Q: The feature that stands out on this target is a glutamate on a helix, an acidic spot among mostly greasy neighbours. The protein is a sigma factor-like helix-turn-helix DNA-binding protein from Treponema phagedenis, perhaps only one domain of it. The two starting chains are these.

Target: MTIILKKNILEKVQIEAFRKFLQNTLKSREKDIIEERLPITDKNPKSLRSLGIKYGISAESVRQTEIRALKKLRMHEKYLKSEFFLLILFLAKLNL

Starting binder: MKTAYELLYEELKKILEKAAKKLRKKNVVFESTALLRRIIRSAVLLHVYVYPGKYGSLSEEEINKLTDELVEFMKERIPVIEQ

Predicted starting complex, target first:
């Protein structure tokens, strides 16, 4: 049986899968900031200043939170390097 | 000495080769090259964002070129319906 990967399914699954990874890896504020600043969506990343206004904290506090979050993500290197593509396929309910 | 471009290209080739093997085993095909490119570009951008010390020097032009080379690498290994 041939399985065809289509745009609308992958976009939905990709976002949900990555969101779960962030939720399991990062604290709530860290997750929210990463989701707003990630360059992999169709939307432009939010600035540190705009996020500082949104959360009622300084832009420097946002920057420091982002740095901590990225350090945590780098600690999950195996997941980032192999799970990005495979996670898309897994959550599209493909048998791997 | 390898450039940031060369290092990321080699790293992503390893990831894509493993993915291609699993996709072939499960008879998975991509609907279009545009979809494949979107996924590969996301992987490139994610690595640049998460590892700025390694890849932060890559320009937008280099990111696009790298993405296109990786798309061709992957197309040699998995079926894509719409070119």
């Amino acid at each position: 049986m041939t399985i065809i990967l289509k745009k609308n399914i992958l976009e939905k699954v990709q976002i949900e899968a990555f969101r779960k990874f962030l939720q399991n890896t990062l604290k709530s504020r860290e997750k929210d900031i990463i989701e707003e600043r990630l360059p992999i969506t169709d939307k432009n990343p939010k600035s540190l200043r705009s996020l500082g206004i949104k959360y009622g904290i300084s832009a420097e506090s946002v920057r420091q939170t982002e740095i901590r979050a990225l350090k945590k993500l780098r600690m999950h290197e195996k997941y980032l390097k192999s799970e990005f593509f495979l996670l898309i396929l897994f959550l599209a309910k493909l048998n791997l | 000495m390898k450039t940031a471009y060369e290092l990321l290209y080699e790293e992503l080739k390893k990831i894509l080769e493993k993915a291609a093997k699993k996709l072939r085993k499960k008879n998975v095909v991509f609907e279009s090259t545009a979809l494949l490119r979107r996924i590969i570009r996301s992987a490139v951008l994610l690595h640049v964002y998460v590892y700025p010390g390694k890849y932060g020097s890559l320009s937008e032009e280099e990111i696009n070129k790298l993405t296109d080379e990786l798309v061709e690498f992957m197309k040699e290994r998995i079926p894509v319906i719409e070119q």

What holds them together?

A: The glutamate is the target's E66. In the starting model, the binder's Y49, on its second helix, hydrogen-bonds to it and packs on the target's I34, R37, L38, P39 and L70. Elsewhere, the binder's short strand (V28 to F30) lies along the target's I3 to L5, and its first helix runs past the target's K81 and F85. Structures and binding outcomes alike are computed predictions; nothing here has been measured.

Q: The first trial is I15L/V29P, on the first helix and the strand. Does it make a weaker binder?

A: Yes, a weaker binder is predicted, so the starting design stays the best design so far. L15 still packs on the target's K81, as I15 did. V29 packs on the target's T2 and I4 and pairs backbone to backbone with I3 and L5; P29 keeps none of that, and neighbouring N27 and V28 lose contacts too. Proline is poorly suited to strand pairing, which probably explains much of the loss, though the pose also shifts.

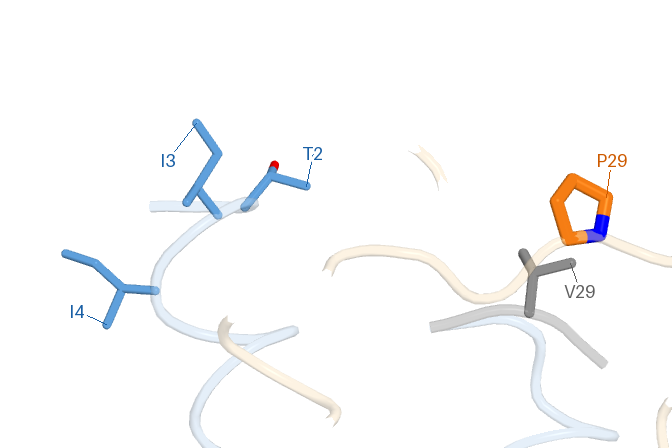
The old side chain is gray, the new one orange and the target's residues blue in this close-up of V29P near T2, I3 and I4. These views use one predicted model apiece and draw its polar contacts as dashes; some don't hold up in repeat predictions, and the text doesn't count them.

Q: E31D/L45F: keep or toss, binding-wise?

A: Toss; predicted binding is far worse. E31, in the loop after the strand, pairs its backbone with the target's L5 and packs on K6, while L45, on the second helix, packs on P39. With both substitutions the prediction settles on no reliable pose, so there are no new contacts to read, and nothing shows which change matters more.

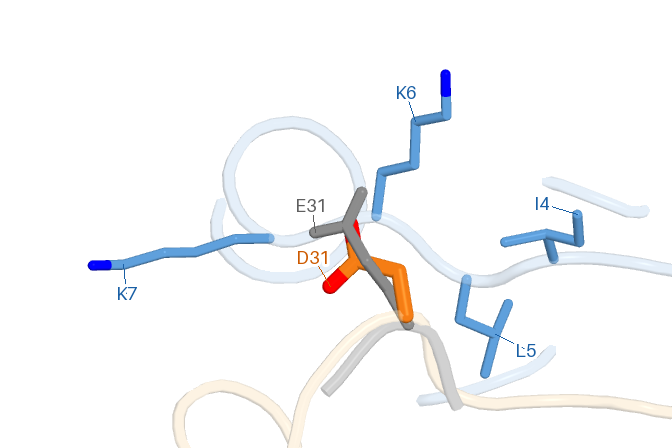
Close-up of E31D with the target's I4, L5, K6 and K7.

Q: How does I39V/V50A, both on the second helix, fare against the best design so far?

A: Far worse, by prediction, and it is dropped. I39 packs on the target's L10 and F84, and V50's backbone hydrogen-bonds to R74. Both new side chains are smaller, so lost packing is a plausible cause, but the variant has no trustworthy pose to confirm it.

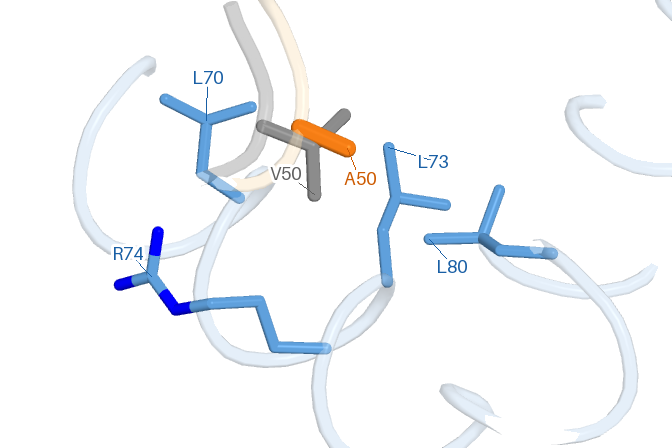
Close-up of V50A with the target's L70, L73, R74 and L80.

Q: Does A19M/V28D cost anything in binding?

A: Yes, some binding is predicted to be lost, and the best design so far is unchanged. On the first helix, A19 packs on the target's F85, and M19 moves to L86. On the strand, V28 packs on I3 and L5, but D28 holds no steady contact. The pose shifts, and N27 and V29 each lose their backbone bond to I3. A charged aspartate is a poor match for those greasy residues, a likely factor in the decline.

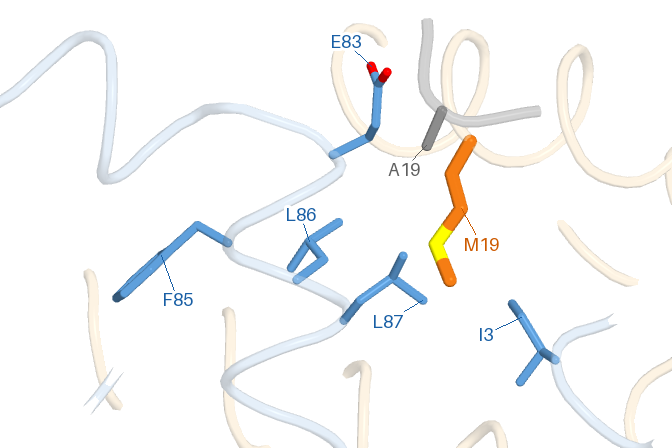
Close-up of A19M with the target's I3, E83, F85, L86 and L87.

Q: Would E31A/V50G bind the target more weakly?

A: Yes, much more weakly, according to the prediction, so it isn't carried forward. E31 starts with its backbone pairing to the target's L5 and its packing on K6; V50 starts with its backbone bond to R74. The modelled complex is too uncertain to say what replaces them. Glycine tends to loosen a helix, which may contribute, but the two changes can't be separated.

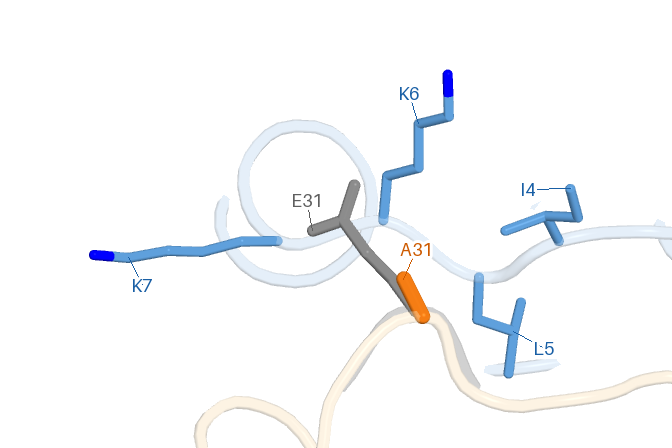
Close-up of E31A, laid onto the earlier design's pose, with the target's I4, L5, K6 and K7.

Q: I15V/Y49I: keep or toss?

A: Toss; binding is predicted to be far worse. I15 packs on the target's K81, and Y49 has the broad contact around E66 described at the start. No dependable pose emerges for the pair. Isoleucine has neither tyrosine's ring nor its hydroxyl, so it cannot make the hydrogen bond to E66, a probable part of the damage.

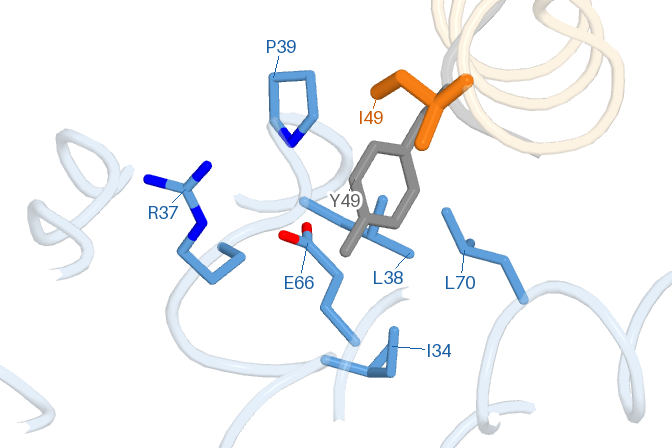
Close-up of Y49I with the target's I34, R37, L38, P39, E66 and L70.

Q: How does K22N/F30Q compare with the best design so far?

A: It is predicted to fare worse, and the best design so far stands. On the first helix, K22 has no steady target contact, whereas N22 packs on the target's L89. On the strand, Q30 still packs on L5, as F30 does, but the binder's L35 loses its own contact with L5. Polar glutamine probably suits that leucine less well than phenylalanine.

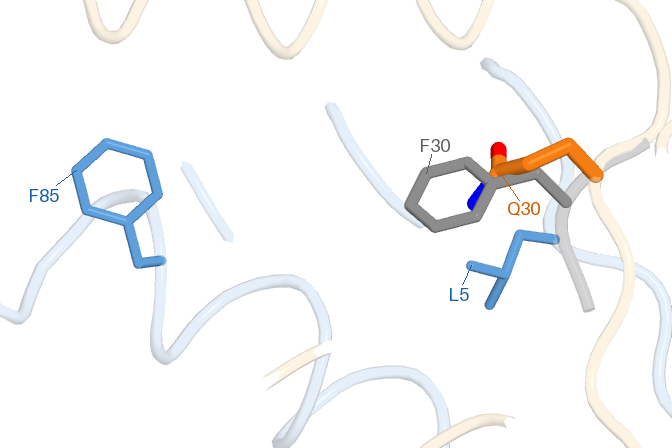
Close-up of F30Q with the target's L5 and F85.

Q: Does A19L/R38L cost any binding?

A: No cost is predicted; binding holds about level, and the best design so far stays in place. L19 packs on the target's L86 and L87 instead of F85. On the second helix, R38 forms salt bridges with the target's E11 and D42 but sits near the like-charged K7; L38 packs on K7 and E11. Losing the salt bridges may be offset by losing the repulsion and by the new packing.

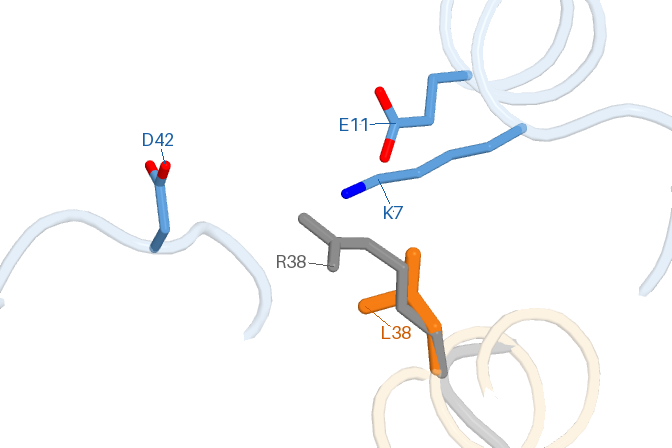
Close-up of R38L with the target's K7, E11 and D42.

Q: Is I15M/L46F a weaker binder?

A: Not weaker; it is predicted to be stronger, and it becomes the best design so far. M15 keeps I15's packing on the target's K81 and adds L86. On the second helix, L46 only grazes its surroundings, while F46 packs firmly on L38, I40, L80 and F85. The binder's K54 also gains a salt bridge with the target's E77. The larger side chains probably fill greasy space better, though the two contributions aren't separated.

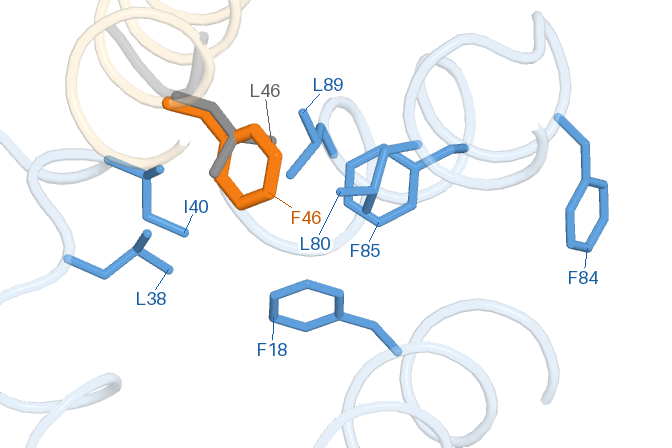
Close-up of L46F with the target's F18, L38, I40, L80, F84, F85 and L89.

Q: Now, on that design, R38E/S42K: keep or toss?

A: Either; predicted binding is about the same, so the best design so far isn't replaced. R38 bridges to the target's D42 and sits near K7. E38 reverses this, bridging to K7 and facing the like-charged D42. K42 keeps S42's side-chain hydrogen bond to the backbone of I40, bridges to D42, and packs on K93, as E38 also does. The charges seem to rebalance.

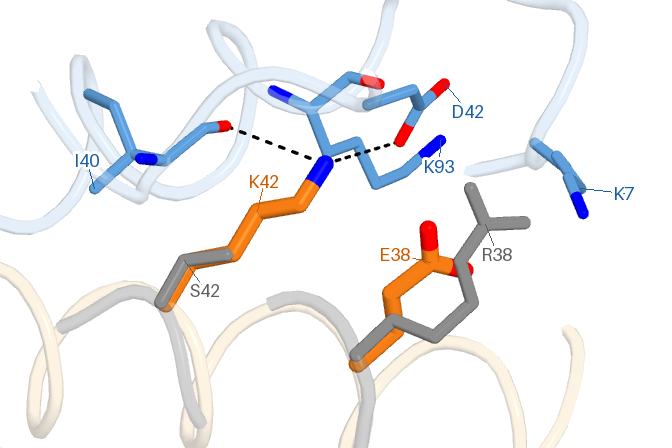
Close-up of R38E and S42K with the target's K7, I40, D42 and K93.

Q: How does M15I/Y49H fare?

A: Far worse, by prediction, and it is set aside. I15 keeps M15's packing on the target's K81 and L86. H49 keeps only L38 and P39, losing I34, R37, L70 and the bond to E66, while the binder's S42 stops packing on I40. Histidine's smaller ring likely covers too little here, though the trial doesn't isolate it.

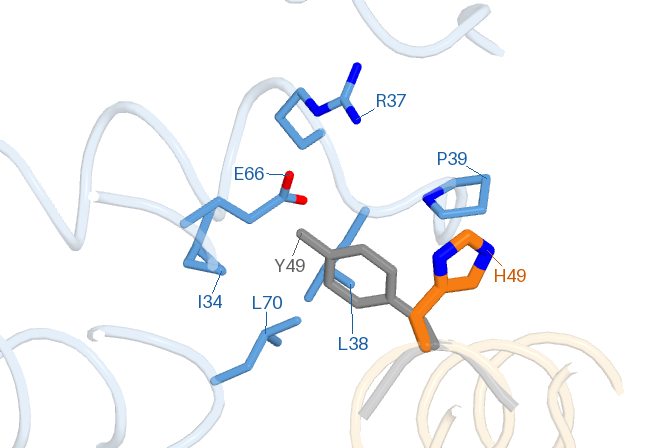
Close-up of Y49H with the target's I34, R37, L38, P39, E66 and L70.

Q: Does E11D/P52N cost anything?

A: Yes, a great deal of binding is predicted to be lost, so the best design so far remains. Yet on the first helix D11 forms a salt bridge with the target's K81, where E11 only packs, and in the loop N52 grazes R74 just as P52 does. The one listed loss is S42's hydrogen bond to the backbone of I40. These contacts don't explain so large a drop.

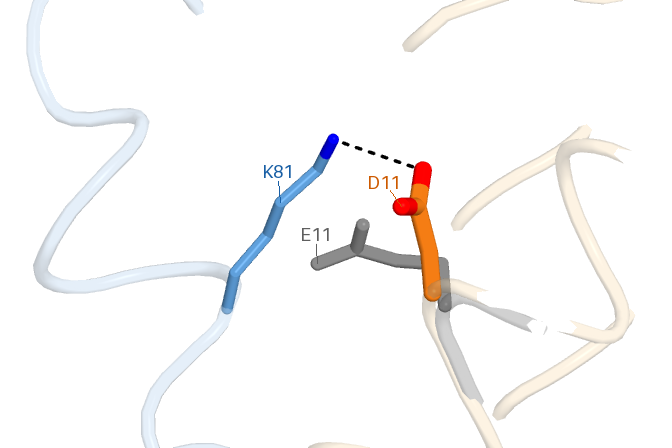
Close-up of E11D with the target's K81.

Q: Does A43M/L45R weaken the binder?

A: Not by prediction; it is about equivalent, and the best design so far is kept. On the second helix, A43 barely meets the target's L86, while M43 packs on it. R45 keeps L45's packing on P39 and adds side-chain hydrogen bonds to the backbone of P39 and T41. The added contacts bring no predicted gain, and the model doesn't show why.

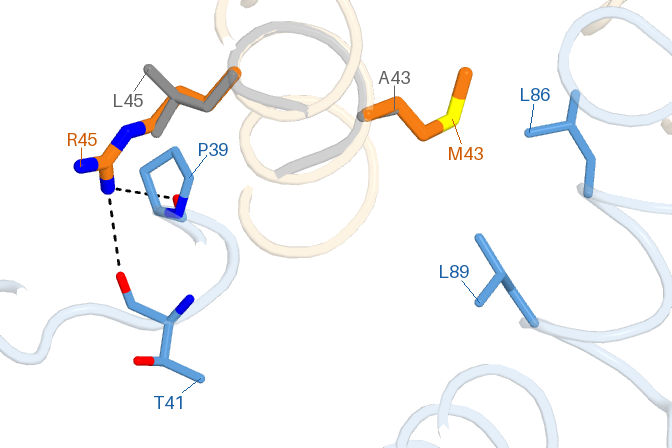
Close-up of L45R and A43M with the target's P39, T41, L86 and L89.

Q: K22L/L35M: keep or toss?

A: Either; predicted binding is essentially unaffected, and the best design so far holds its place. On the first helix, K22 packs on the target's E83, and L22 turns to F84. On the second, L35 packs on K6, and M35 on L5 and L94. One set of modest contacts seems to replace another.

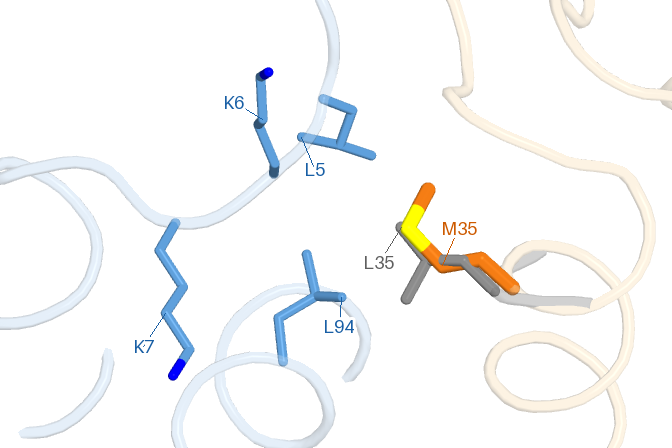
Close-up of L35M with the target's L5, K6, K7 and L94.

Q: How does Y49K/V50I compare?

A: It is predicted to fare far worse and is not adopted. K49 forms a salt bridge with the target's E66, but packs only on L38 and sits near the like-charged R37. I50 keeps V50's packing on L73 and backbone bond to R74, and adds packing on R74. S42 loses its contacts with I40, and K54 its bridge to E77. Charge alone probably can't replace tyrosine's broad packing.

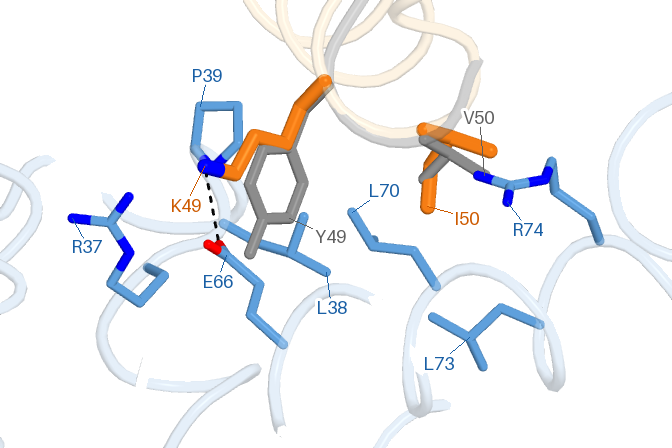
Close-up of Y49K and V50I with the target's R37, L38, P39, E66, L70, L73 and R74.

Q: Does A19M/A43L cost any binding?

A: No; binding is predicted to stay about level, and the best design so far is unchanged. M19 packs on the target's L86 rather than L87, and L43 packs on L86, which A43 barely meets. F46 loses its contact with I40, which may cancel the benefit.

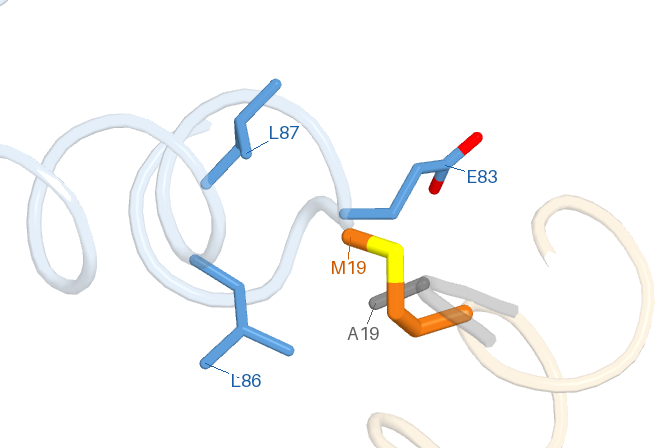
Close-up of A19M with the target's E83, L86 and L87.

Q: Does V28W/Y51F, on the strand and in the loop after the second helix, make a weaker binder?

A: Not weaker; it is predicted to be far stronger, and it becomes the best design so far. V28 packs on the target's I3, while W28 reaches I3, L5 and L89. Y51 packs on R74, while F51 adds E77 and L80. The pose shifts, bringing the binder's L12, M15 and L16 onto F84. Tryptophan's large greasy surface plausibly helps, but the trial doesn't divide the credit.

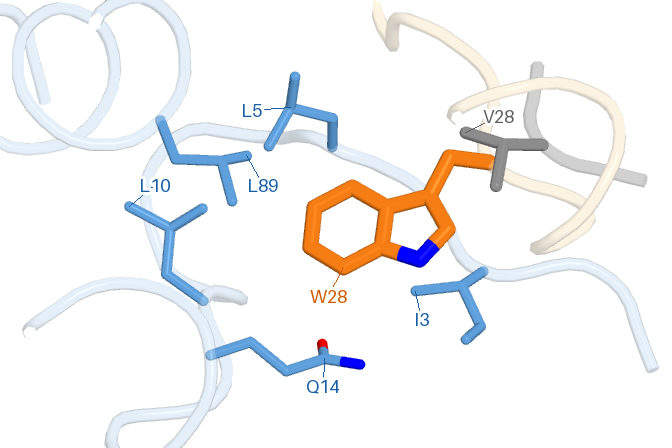
Close-up of V28W with the target's I3, L5, L10, Q14 and L89.

Q: Which design ends up best?

A: The last one, which carries I15M, L46F, V28W and Y51F and is predicted to bind far better than the start.

Final binder: MKTAYELLYEELKKMLEKAAKKLRKKNWVFESTALLRRIIRSAVLFHVYVFPGKYGSLSEEEINKLTDELVEFMKERIPVIEQ

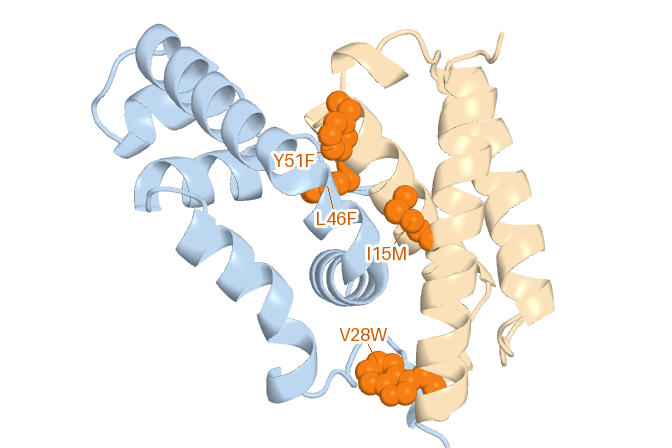
The whole final complex, with the target pale blue, the binder pale orange and the side chains that differ from the start shown as orange spheres.

Q: So what does this target want from a binder?

A: The predictions favor tyrosine at position 49, where one side chain must both pack broadly and hydrogen-bond to the target's E66. Isoleucine, histidine and lysine all do far worse there, though always alongside another change. On the strand, they favor a large greasy residue at 28, facing the target's I3 and L5, and phenylalanine at 30. Proline at 29 and aspartate at 28 are best avoided.

Bulky greasy side chains also look favorable at 15, 46 and 51, with the credit shared between partners. V50 and E31 are safest left alone: every variant there does far worse, but never by itself. The same caution covers E11 and P52, for reasons the contacts don't reveal. Positions 19, 38 and 43 look more forgiving, since several swaps there leave predicted binding level. New contacts at such places are no promise of a gain; the predictions favor filling the greasy surface while keeping the strand pairing and Y49 intact.